The target is a CSD domain-containing protein from the FCB group.

Target sequence: MTDEATTHATGTVEWFDAERGVGLISSDDGAAPCAVHAGTLRACGVASLAAGDRVRFQVRTEGGKRTATDLALLPAVQRWENEGGAVNPSA

Starting nanobody, numbered sequentially rather than by an antibody scheme: DVQLQESGGGLVQAGGSLRLSCAASGSFTFDLYSGWWRQAPGKEREFVARIFKGGSTKLADSVKGRFTISIDSAENTLALQMNRLKPEDTAVYYCFALYDDVYWGQGTQVTVSS

Co-folded model of the target and the binder:
């Protein structure tokens, strides 16, 4: 099982270097940042990451190193805005 | 296998200087992304400074003009020069580097007395 040290987390991509295939995710809970690797993105069907992307992931800790696994992009929460950009203040 | 080891922490009077160093074993390099974070008791971890491939640096506003980050290629170390230290700089300082994975130092205590 890959999950004996695994926790579920949400966070924000600080940075991703597609050439090296590695990046950094800040966890919302204030824990130390996690590495994320291009192989994980491919395994999870995530095409790319950019700074500022919101993500859900599991934290795998091996030998003191924290890495993100089982990663998915989170959409922004929008409760009143349409994708067309229109805002209707009348309720 | 890779270990980051910090040195240079300690007790210093306000207005003084310290130089932190972070060394790595083997053929590790600091050139992709490396930097320093700090954490005071009861506070969130705070970004201090980073250096990114190509030599680009960024410092937190609270330390800009006082701290300088650099890589010493000959010594293969990451350094943080801390000048004009203030009591609010008191924290555990962690070096961080991304090479082929994430590496953290164990932290070194910096205490600035008034």
């Amino acid at each position: 099982m890959t999950d004996e040290a695994t926790t579920h987390a949400t966070g924000t991509v600080e940075w991703f270097d597609a050439e090296r295939g590695v990046g950094l995710i800040s966890s919302d809970d204030g824990a130390a940042p996690c590495a994320v690797h291009a192989g994980t993105l491919r395994a999870c069907g995530v095409a790319s990451l950019a700074a500022g992307d919101r993500v859900r992931f599991q934290v795998r800790t091996e030998g003191g190193k924290r890495t993100a696994t089982d990663l998915a992009l989170l959409p922004a929460v929008q409760r009143w805005e349409n994708e067309g950009g229109a805002v209707n203040p009348s309720a | 296998d890779v270990q980051l080891q910090e040195s240079g922490g300690g007790l210093v009077q306000a207005g003084g200087s310290l130089r932190l160093s972070c060394a790595a074993s083997g053929s590790f390099t600091f050139d992709l992304y490396s930097g320093w974070w700090r954490q005071a008791p009861g506070k969130e971890r705070e970004f201090v400074a980073r250096i990114f491939k190509g030599g680009s640096t960024k410092l937190a506003d609270s330390v800009k003009g006082r701290f300088t980050i650099s890589i010493d290629s000959a010594e293969n170390t990451l350094a943080l020069q801390m000048n004009r230290l203030k009591p609010e700089d008191t924290a555990v300082y962690y070096c961080f580097a991304l090479y082929d994975d994430v590496y953290w130092g164990q932290g070194t205590q910096v205490t600035v007395s008034s």

The structures and the effect of every mutation below come from computational predictions, not measurements.

## Design 1: Y33V

Is Y33V, in the nanobody's CDR1 loop, likely to hurt the interaction? No, it is predicted to help, and this design becomes the baseline. The starting nanobody cannot be placed on the target with confidence, whereas the mutant settles with V33 against the target's W15 and L24. A compact hydrophobic side chain probably fits this patch better than a long tyrosine.

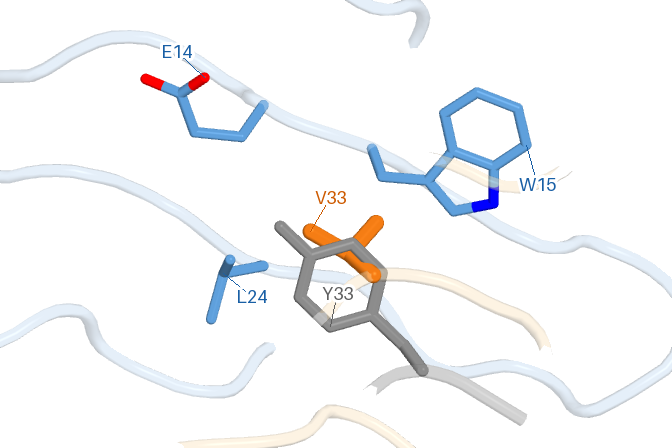
Y33V near target E14, W15 and L24, with the old side chain in gray, the new one in orange and target residues in blue. These views use one predicted model apiece and draw its polar contacts as dashes; the discussion ignores those that don't recur across predictions.

## Design 2: L32G and F96Y

If the baseline acquires L32G in CDR1 and F96Y in CDR3, which way does binding move? Sharply upward, the prediction says, and both mutations carry forward.

Binder L32 rests against target D17 and R20, while glycine only grazes R20. Binder Y96 keeps phenylalanine's contact with target L24 and adds packing and a hydrogen bond to W15, as suits a ring with a hydroxyl. The pose also shifts: binder D31 gains a backbone hydrogen bond to target R20, and framework W37 moves from target G30, A31 and A32 to E14 and S26. Either mutation, or both, could be responsible for the gain.

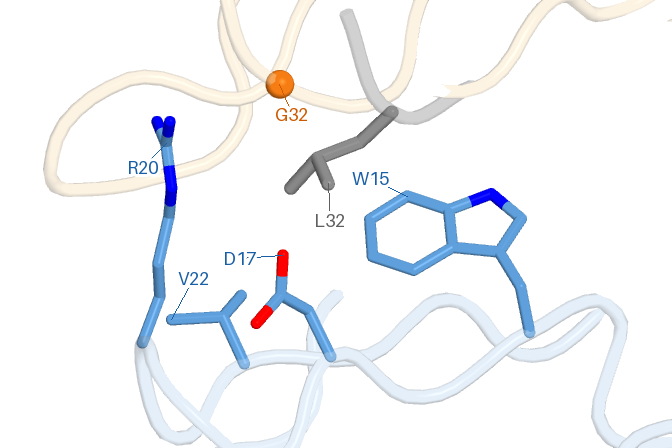
L32G near target W15, D17, R20 and V22.

## Design 3: R50K

Does binding rise after R50K in CDR2? No, it is predicted to fall steeply. Binder R50 forms a salt bridge with target E14 and a hydrogen bond to its backbone. With lysine, the nanobody has no reliable placement, so positive charge alone does not seem to be what this position needs.

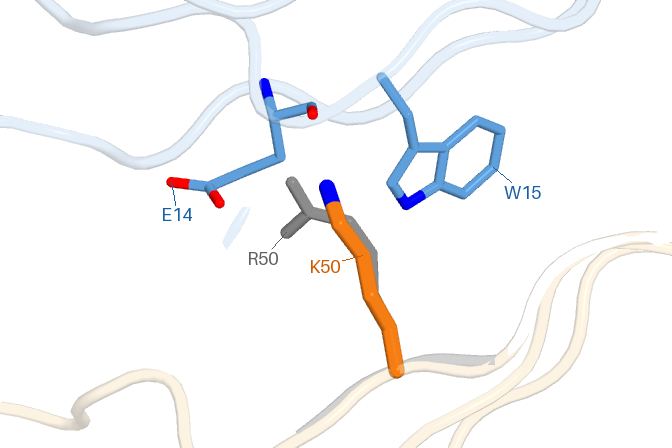
R50K laid onto the baseline's pose, beside target E14 and W15.

## Design 4: D101R and V102M

Is the CDR3 variant with D101R and V102M predicted to be the better binder? No, it comes out far worse, with an uncertain pose. In the baseline, D101 hydrogen-bonds to target H37 and pairs with target K65, while binder V102 sits against target W15 and A35. Arginine may repel that lysine and methionine may crowd its neighbors, but the effects cannot be separated.

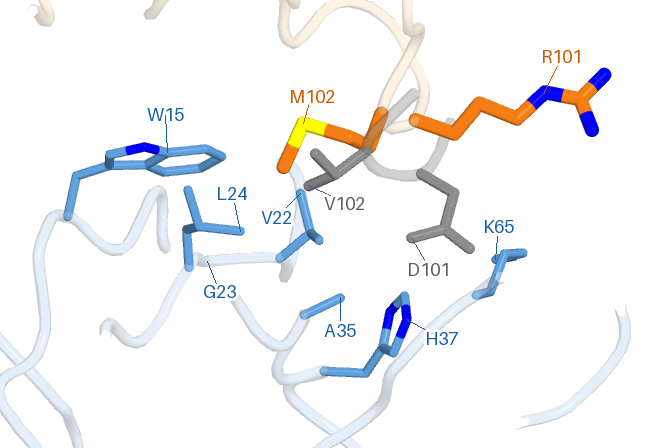
D101R and V102M among target residues including W15, A35, H37 and K65.

## Design 5: F52P

Is binding gained or reduced with F52P in CDR2? Neither: predicted binding is about the same, and the baseline stays. Binder F52 only brushes target W15, and proline makes no lasting contact, suggesting that the ring contributes little.

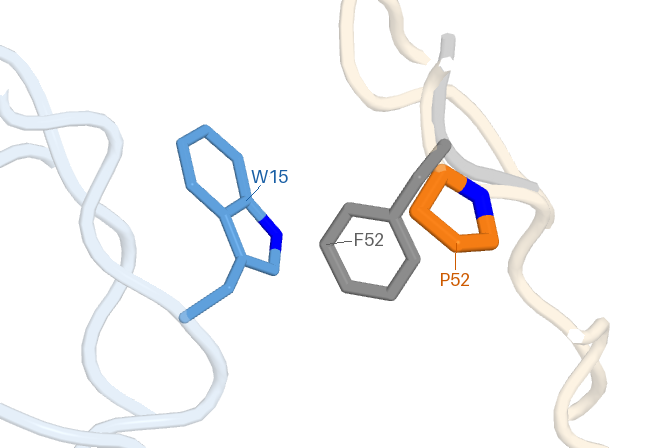
F52P beside target W15.

## Design 6: L98F

Would L98F in CDR3 harm the interaction? Yes, it is expected to do serious harm. Binder L98 nestles among target W15, D17, R20 and V22 and makes a backbone hydrogen bond to R20. Phenylalanine leaves no convincing pose, perhaps because its broad, rigid ring cannot fit where leucine does.

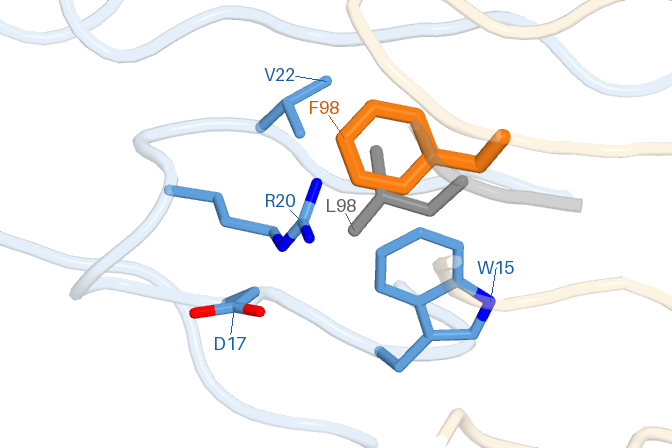
L98F among target W15, D17, R20 and V22.

## Design 7: D31Y and L98V

Suppose the baseline takes on D31Y in CDR1 and L98V in CDR3: where does binding go? Far down, according to the prediction. Binder Y31 barely reaches target R20, giving up aspartate's salt bridge and backbone hydrogen bond. The shorter V98 keeps only the contact with target W15.

Elsewhere, binder D101 gains packing on target H37, but Y99 loses its backbone bond to target R20, and binder W37 and V102 leave target S26 and W15, respectively. A looser hold on R20 is a plausible cause, and both mutations could contribute.

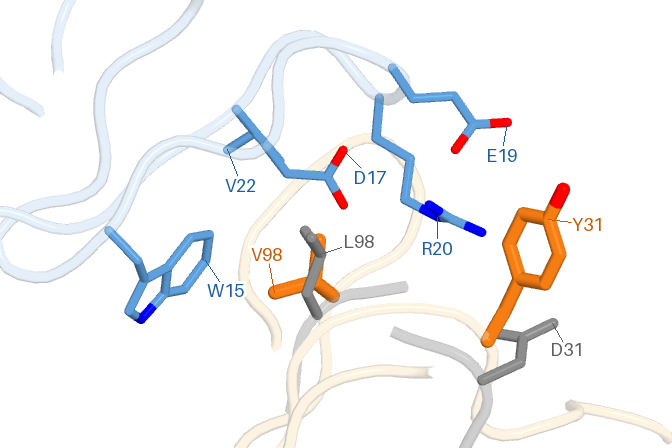
D31Y and L98V with target W15, D17, E19, R20 and V22.

## Design 8: V33I

Does V33I in CDR1 raise binding? No, predicted binding stays roughly flat, and valine remains. Both side chains lean on target W15, so there appears to be room for the extra carbon but no reward for it. Binder R50 loses its hydrogen bond to the backbone of target E14 without evident cost.

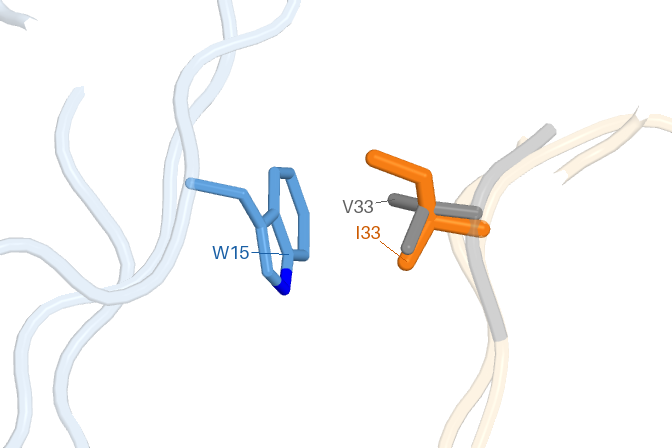
V33I next to target W15.

## Design 9: D31Q and Y96L

Do D31Q in CDR1 and Y96L in CDR3 make a better predicted binder? No, a much worse one. Neutral Q31 loses aspartate's salt bridge and backbone bond with target R20. Binder L96 still touches target L24 but drops tyrosine's packing and hydrogen bond with W15.

Binder L98 and Y99 also lose their backbone bonds to target R20, and framework W37 trades target S26 for L24. Contacts with both W15 and R20 suffer, so the blame cannot go to one mutation.

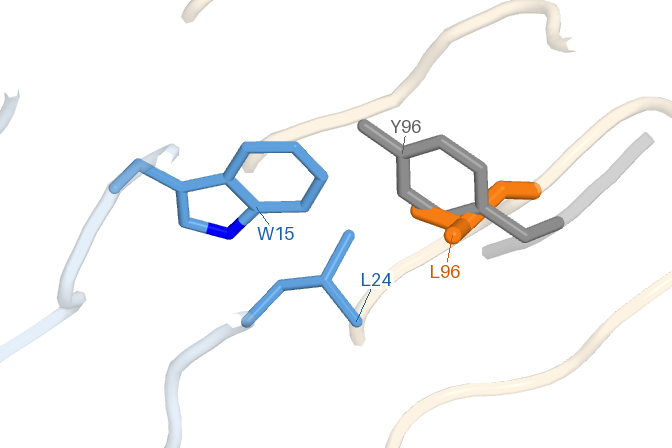
Y96L beside target W15 and L24.

## Design 10: R50L

Does R50L in CDR2 add to binding or reduce it? It greatly reduces predicted binding, and the nanobody's position becomes uncertain. Leucine cannot reproduce arginine's salt bridge or hydrogen bond with target E14, and a purely hydrophobic group may be a poor neighbor for that glutamate.

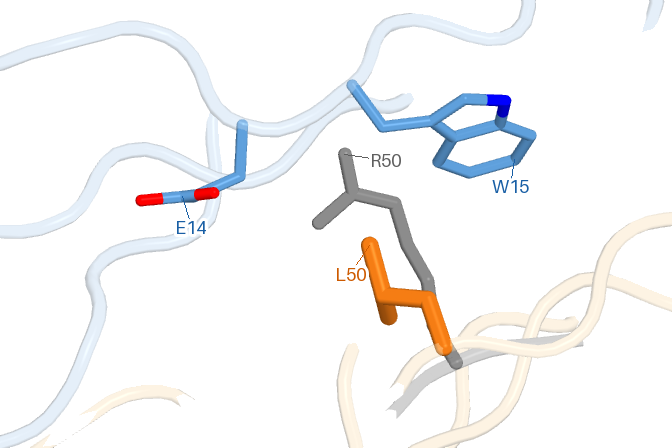
R50L near target E14 and W15.

## Design 11: Y99L and Y103H

Are Y99L and Y103H, both in CDR3, likely to weaken the interaction? No, it is predicted to stay about the same, and neither is kept. Binder residue 99 bonds to target R20 through its backbone, which leucine preserves. Binder Y103 only skims target K65, so histidine gives up little by losing touch. Meanwhile, binder D101 gains packing on target H37, and R50 loses its bond to the backbone of target E14.

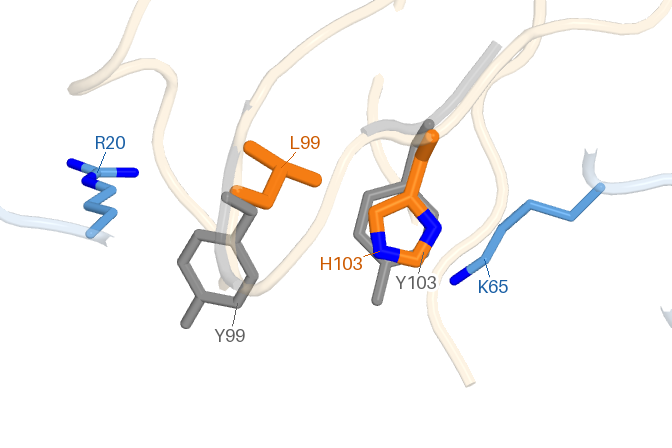
Y99L and Y103H with target R20 and K65.

## Design 12: Y96H

Which direction would binding take with Y96H in CDR3? Steeply downward, in the prediction. Histidine still lies against target W15 but loses tyrosine's hydrogen bond to it and the contact with L24. Binder W37 also leaves target S26, and R50 loses its bond to the backbone of target E14. The smaller ring probably lacks the reach to do both of tyrosine's jobs.

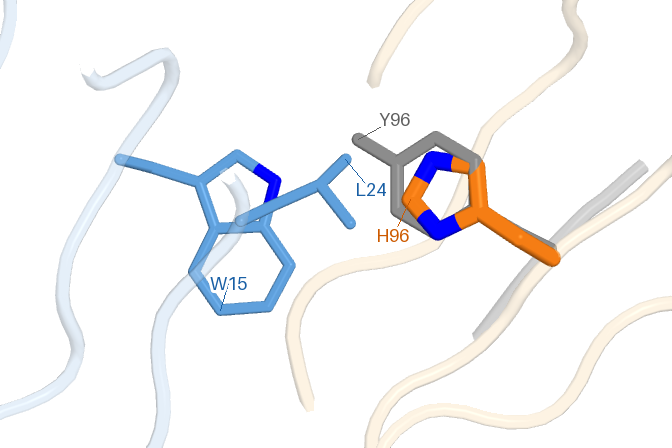
Y96H alongside target W15 and L24.

## Design 13: F52I

Does binding increase after F52I in CDR2? No, it is predicted to fall. Isoleucine presses on target W15, which phenylalanine hardly touches, and binder D101 gains packing on target H37. However, binder D31, R50 and Y96 lose hydrogen bonds to target R20, E14 and W15, respectively. The branched side chain may win its contact by nudging the rest of the interface out of line.

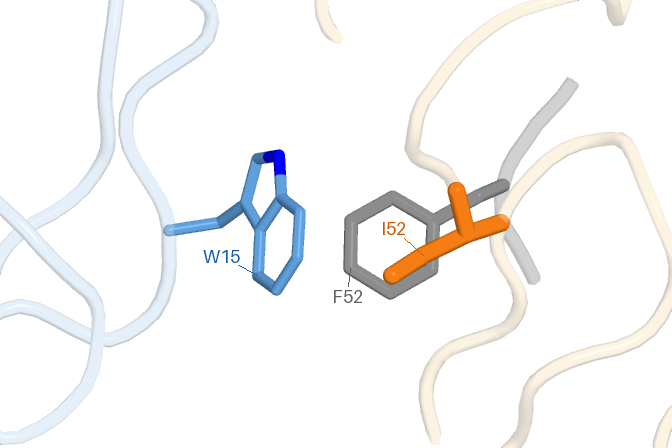
F52I next to target W15.

## Design 14: Y99G

Is the CDR3 variant Y99G predicted to bind better? Yes, and it becomes the baseline. Tyrosine and glycine make the same backbone hydrogen bond to target R20, so the contacts do not explain the gain. One possibility is that glycine's flexibility lets the loop adopt its bound shape with less strain.

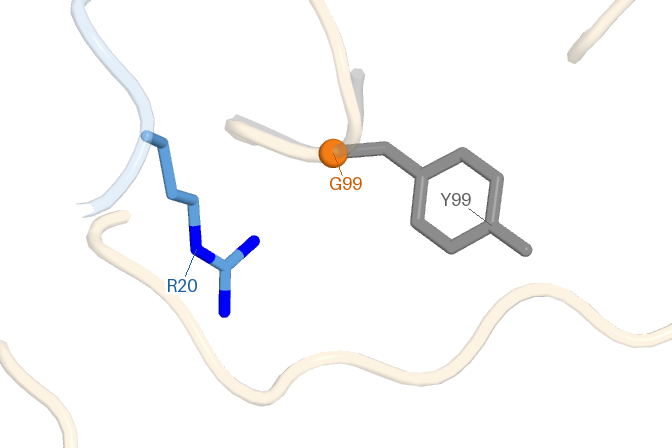
Y99G beside target R20.

## Design 15: F52A

Is binding gained or lost with F52A in CDR2? Neither: the prediction is about level, so F52 stays. In the current baseline its ring rests on target W15, while alanine has no consistent contact. That packing appears dispensable.

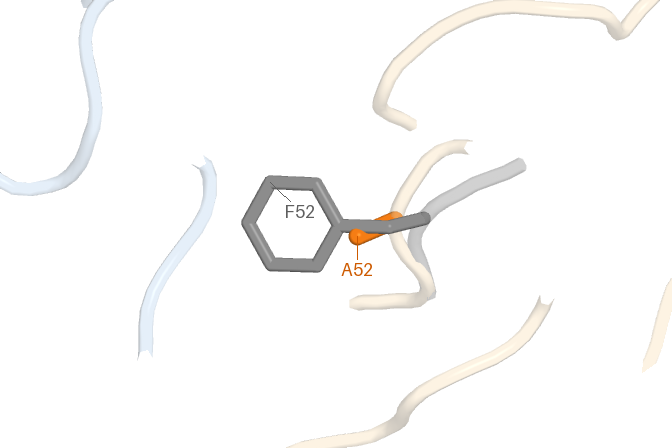
F52A, with the old binder laid onto the new pose and no target residue close enough to draw.

## Design 16: V33Y

Is V33Y, which restores the starting residue in CDR1, likely to hurt? Yes, predicted binding drops sharply. Valine's contact with target W15 gives way to a complex with no dependable pose. The mutations gathered since do not compensate, which supports the idea that tyrosine is too bulky here.

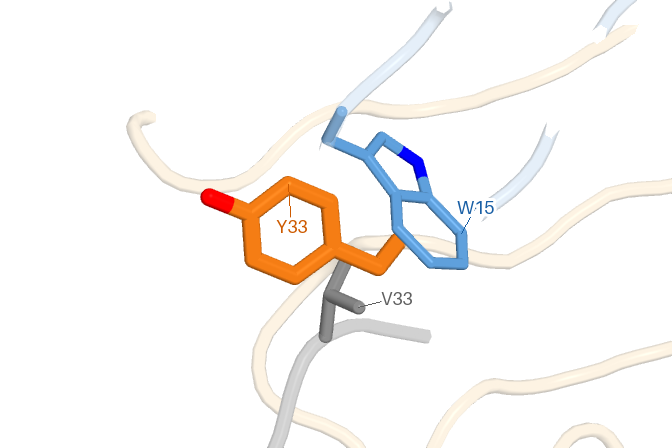
V33Y near target W15.

## Design 17: G99L

If the baseline picks up G99L in CDR3, how does binding move? Downward, the prediction suggests. The backbone hydrogen bond to target R20 survives, so the contacts offer no explanation. Glycine now outperforms both tyrosine and leucine, consistent with a loop that benefits from backbone freedom.

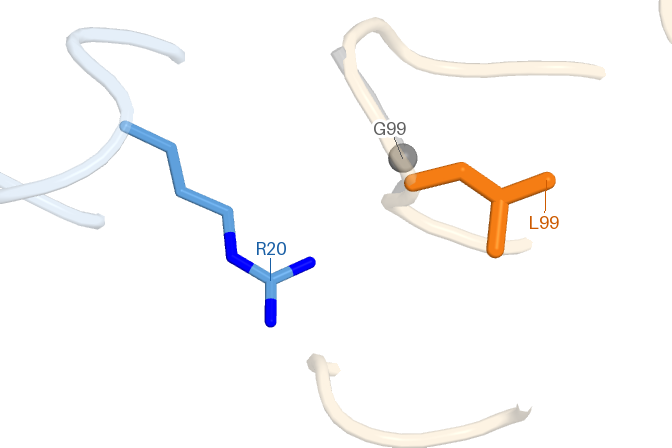
G99L next to target R20.

## Design 18: R50N

Does binding go up after R50N in CDR2? No, it is predicted to stay about level, and the baseline keeps arginine. Asparagine loses the salt bridge and hydrogen bond with target E14 and only brushes W15, which arginine packs against. The E14 contacts therefore seem optional, at least with G99 present. A small polar residue may be easier to accommodate than lysine or leucine, though those were tested on an earlier baseline.

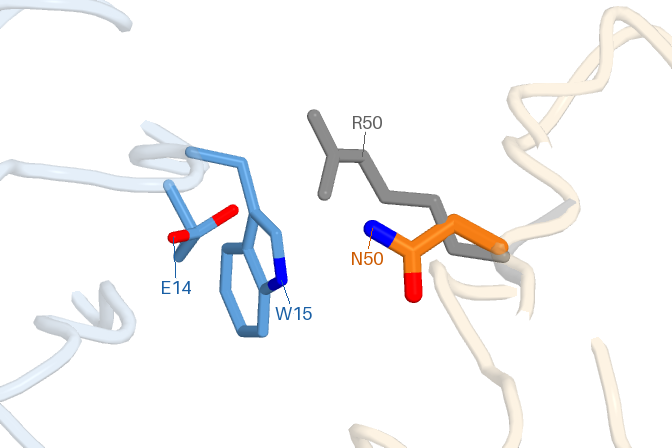
R50N beside target E14 and W15.

## The resulting nanobody

Design 14 is the best overall. It carries L32G, Y33V, F96Y and Y99G, has a confidently modeled interface, and is predicted to bind far better than the start.

Final sequence: DVQLQESGGGLVQAGGSLRLSCAASGSFTFDGVSGWWRQAPGKEREFVARIFKGGSTKLADSVKGRFTISIDSAENTLALQMNRLKPEDTAVYYCYALGDDVYWGQGTQVTVSS

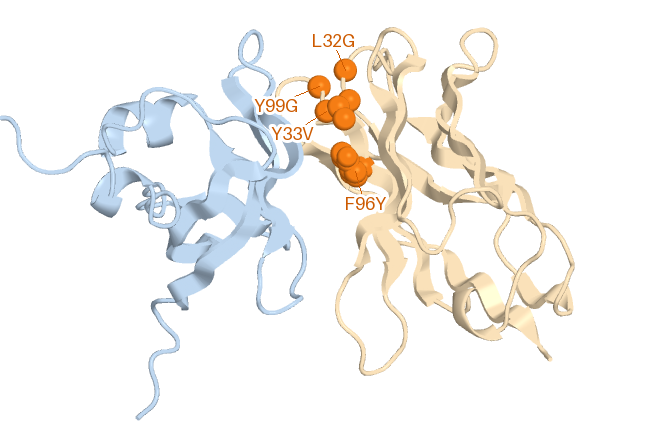
The whole final complex, with the target in pale blue, the binder in pale orange and side chains that differ from the start as orange spheres.

## What this target wants

The predictions favor a binder that surrounds target W15 with well-sized hydrophobic side chains. On the binder, that means valine or isoleucine at 33, leucine at 98, and tyrosine at 96, which hydrogen-bonds to W15 while reaching target L24. Binder V102 joins the same patch, and framework W37, E44, R45 and W104 extend the interface toward the target loop that includes G30, A32 and P33.

The favored designs also hold target R20 through a salt bridge from binder D31 and backbone hydrogen bonds from positions 31, 98 and 99, with glycine preferred at 99. Binder D101 complements target H37 and K65. Both aspartates look worth keeping, although they, like G32 and V102, were only tested in paired mutations.

The substitutions to avoid, by these predictions, are tyrosine at binder position 33, phenylalanine at 98 and histidine at 96. Position 50 accepts arginine or asparagine but fares badly with lysine or leucine. Position 52 tolerates phenylalanine, proline or alanine, while isoleucine does worse despite its added packing, so a new contact is best judged by what happens to the rest of the interface.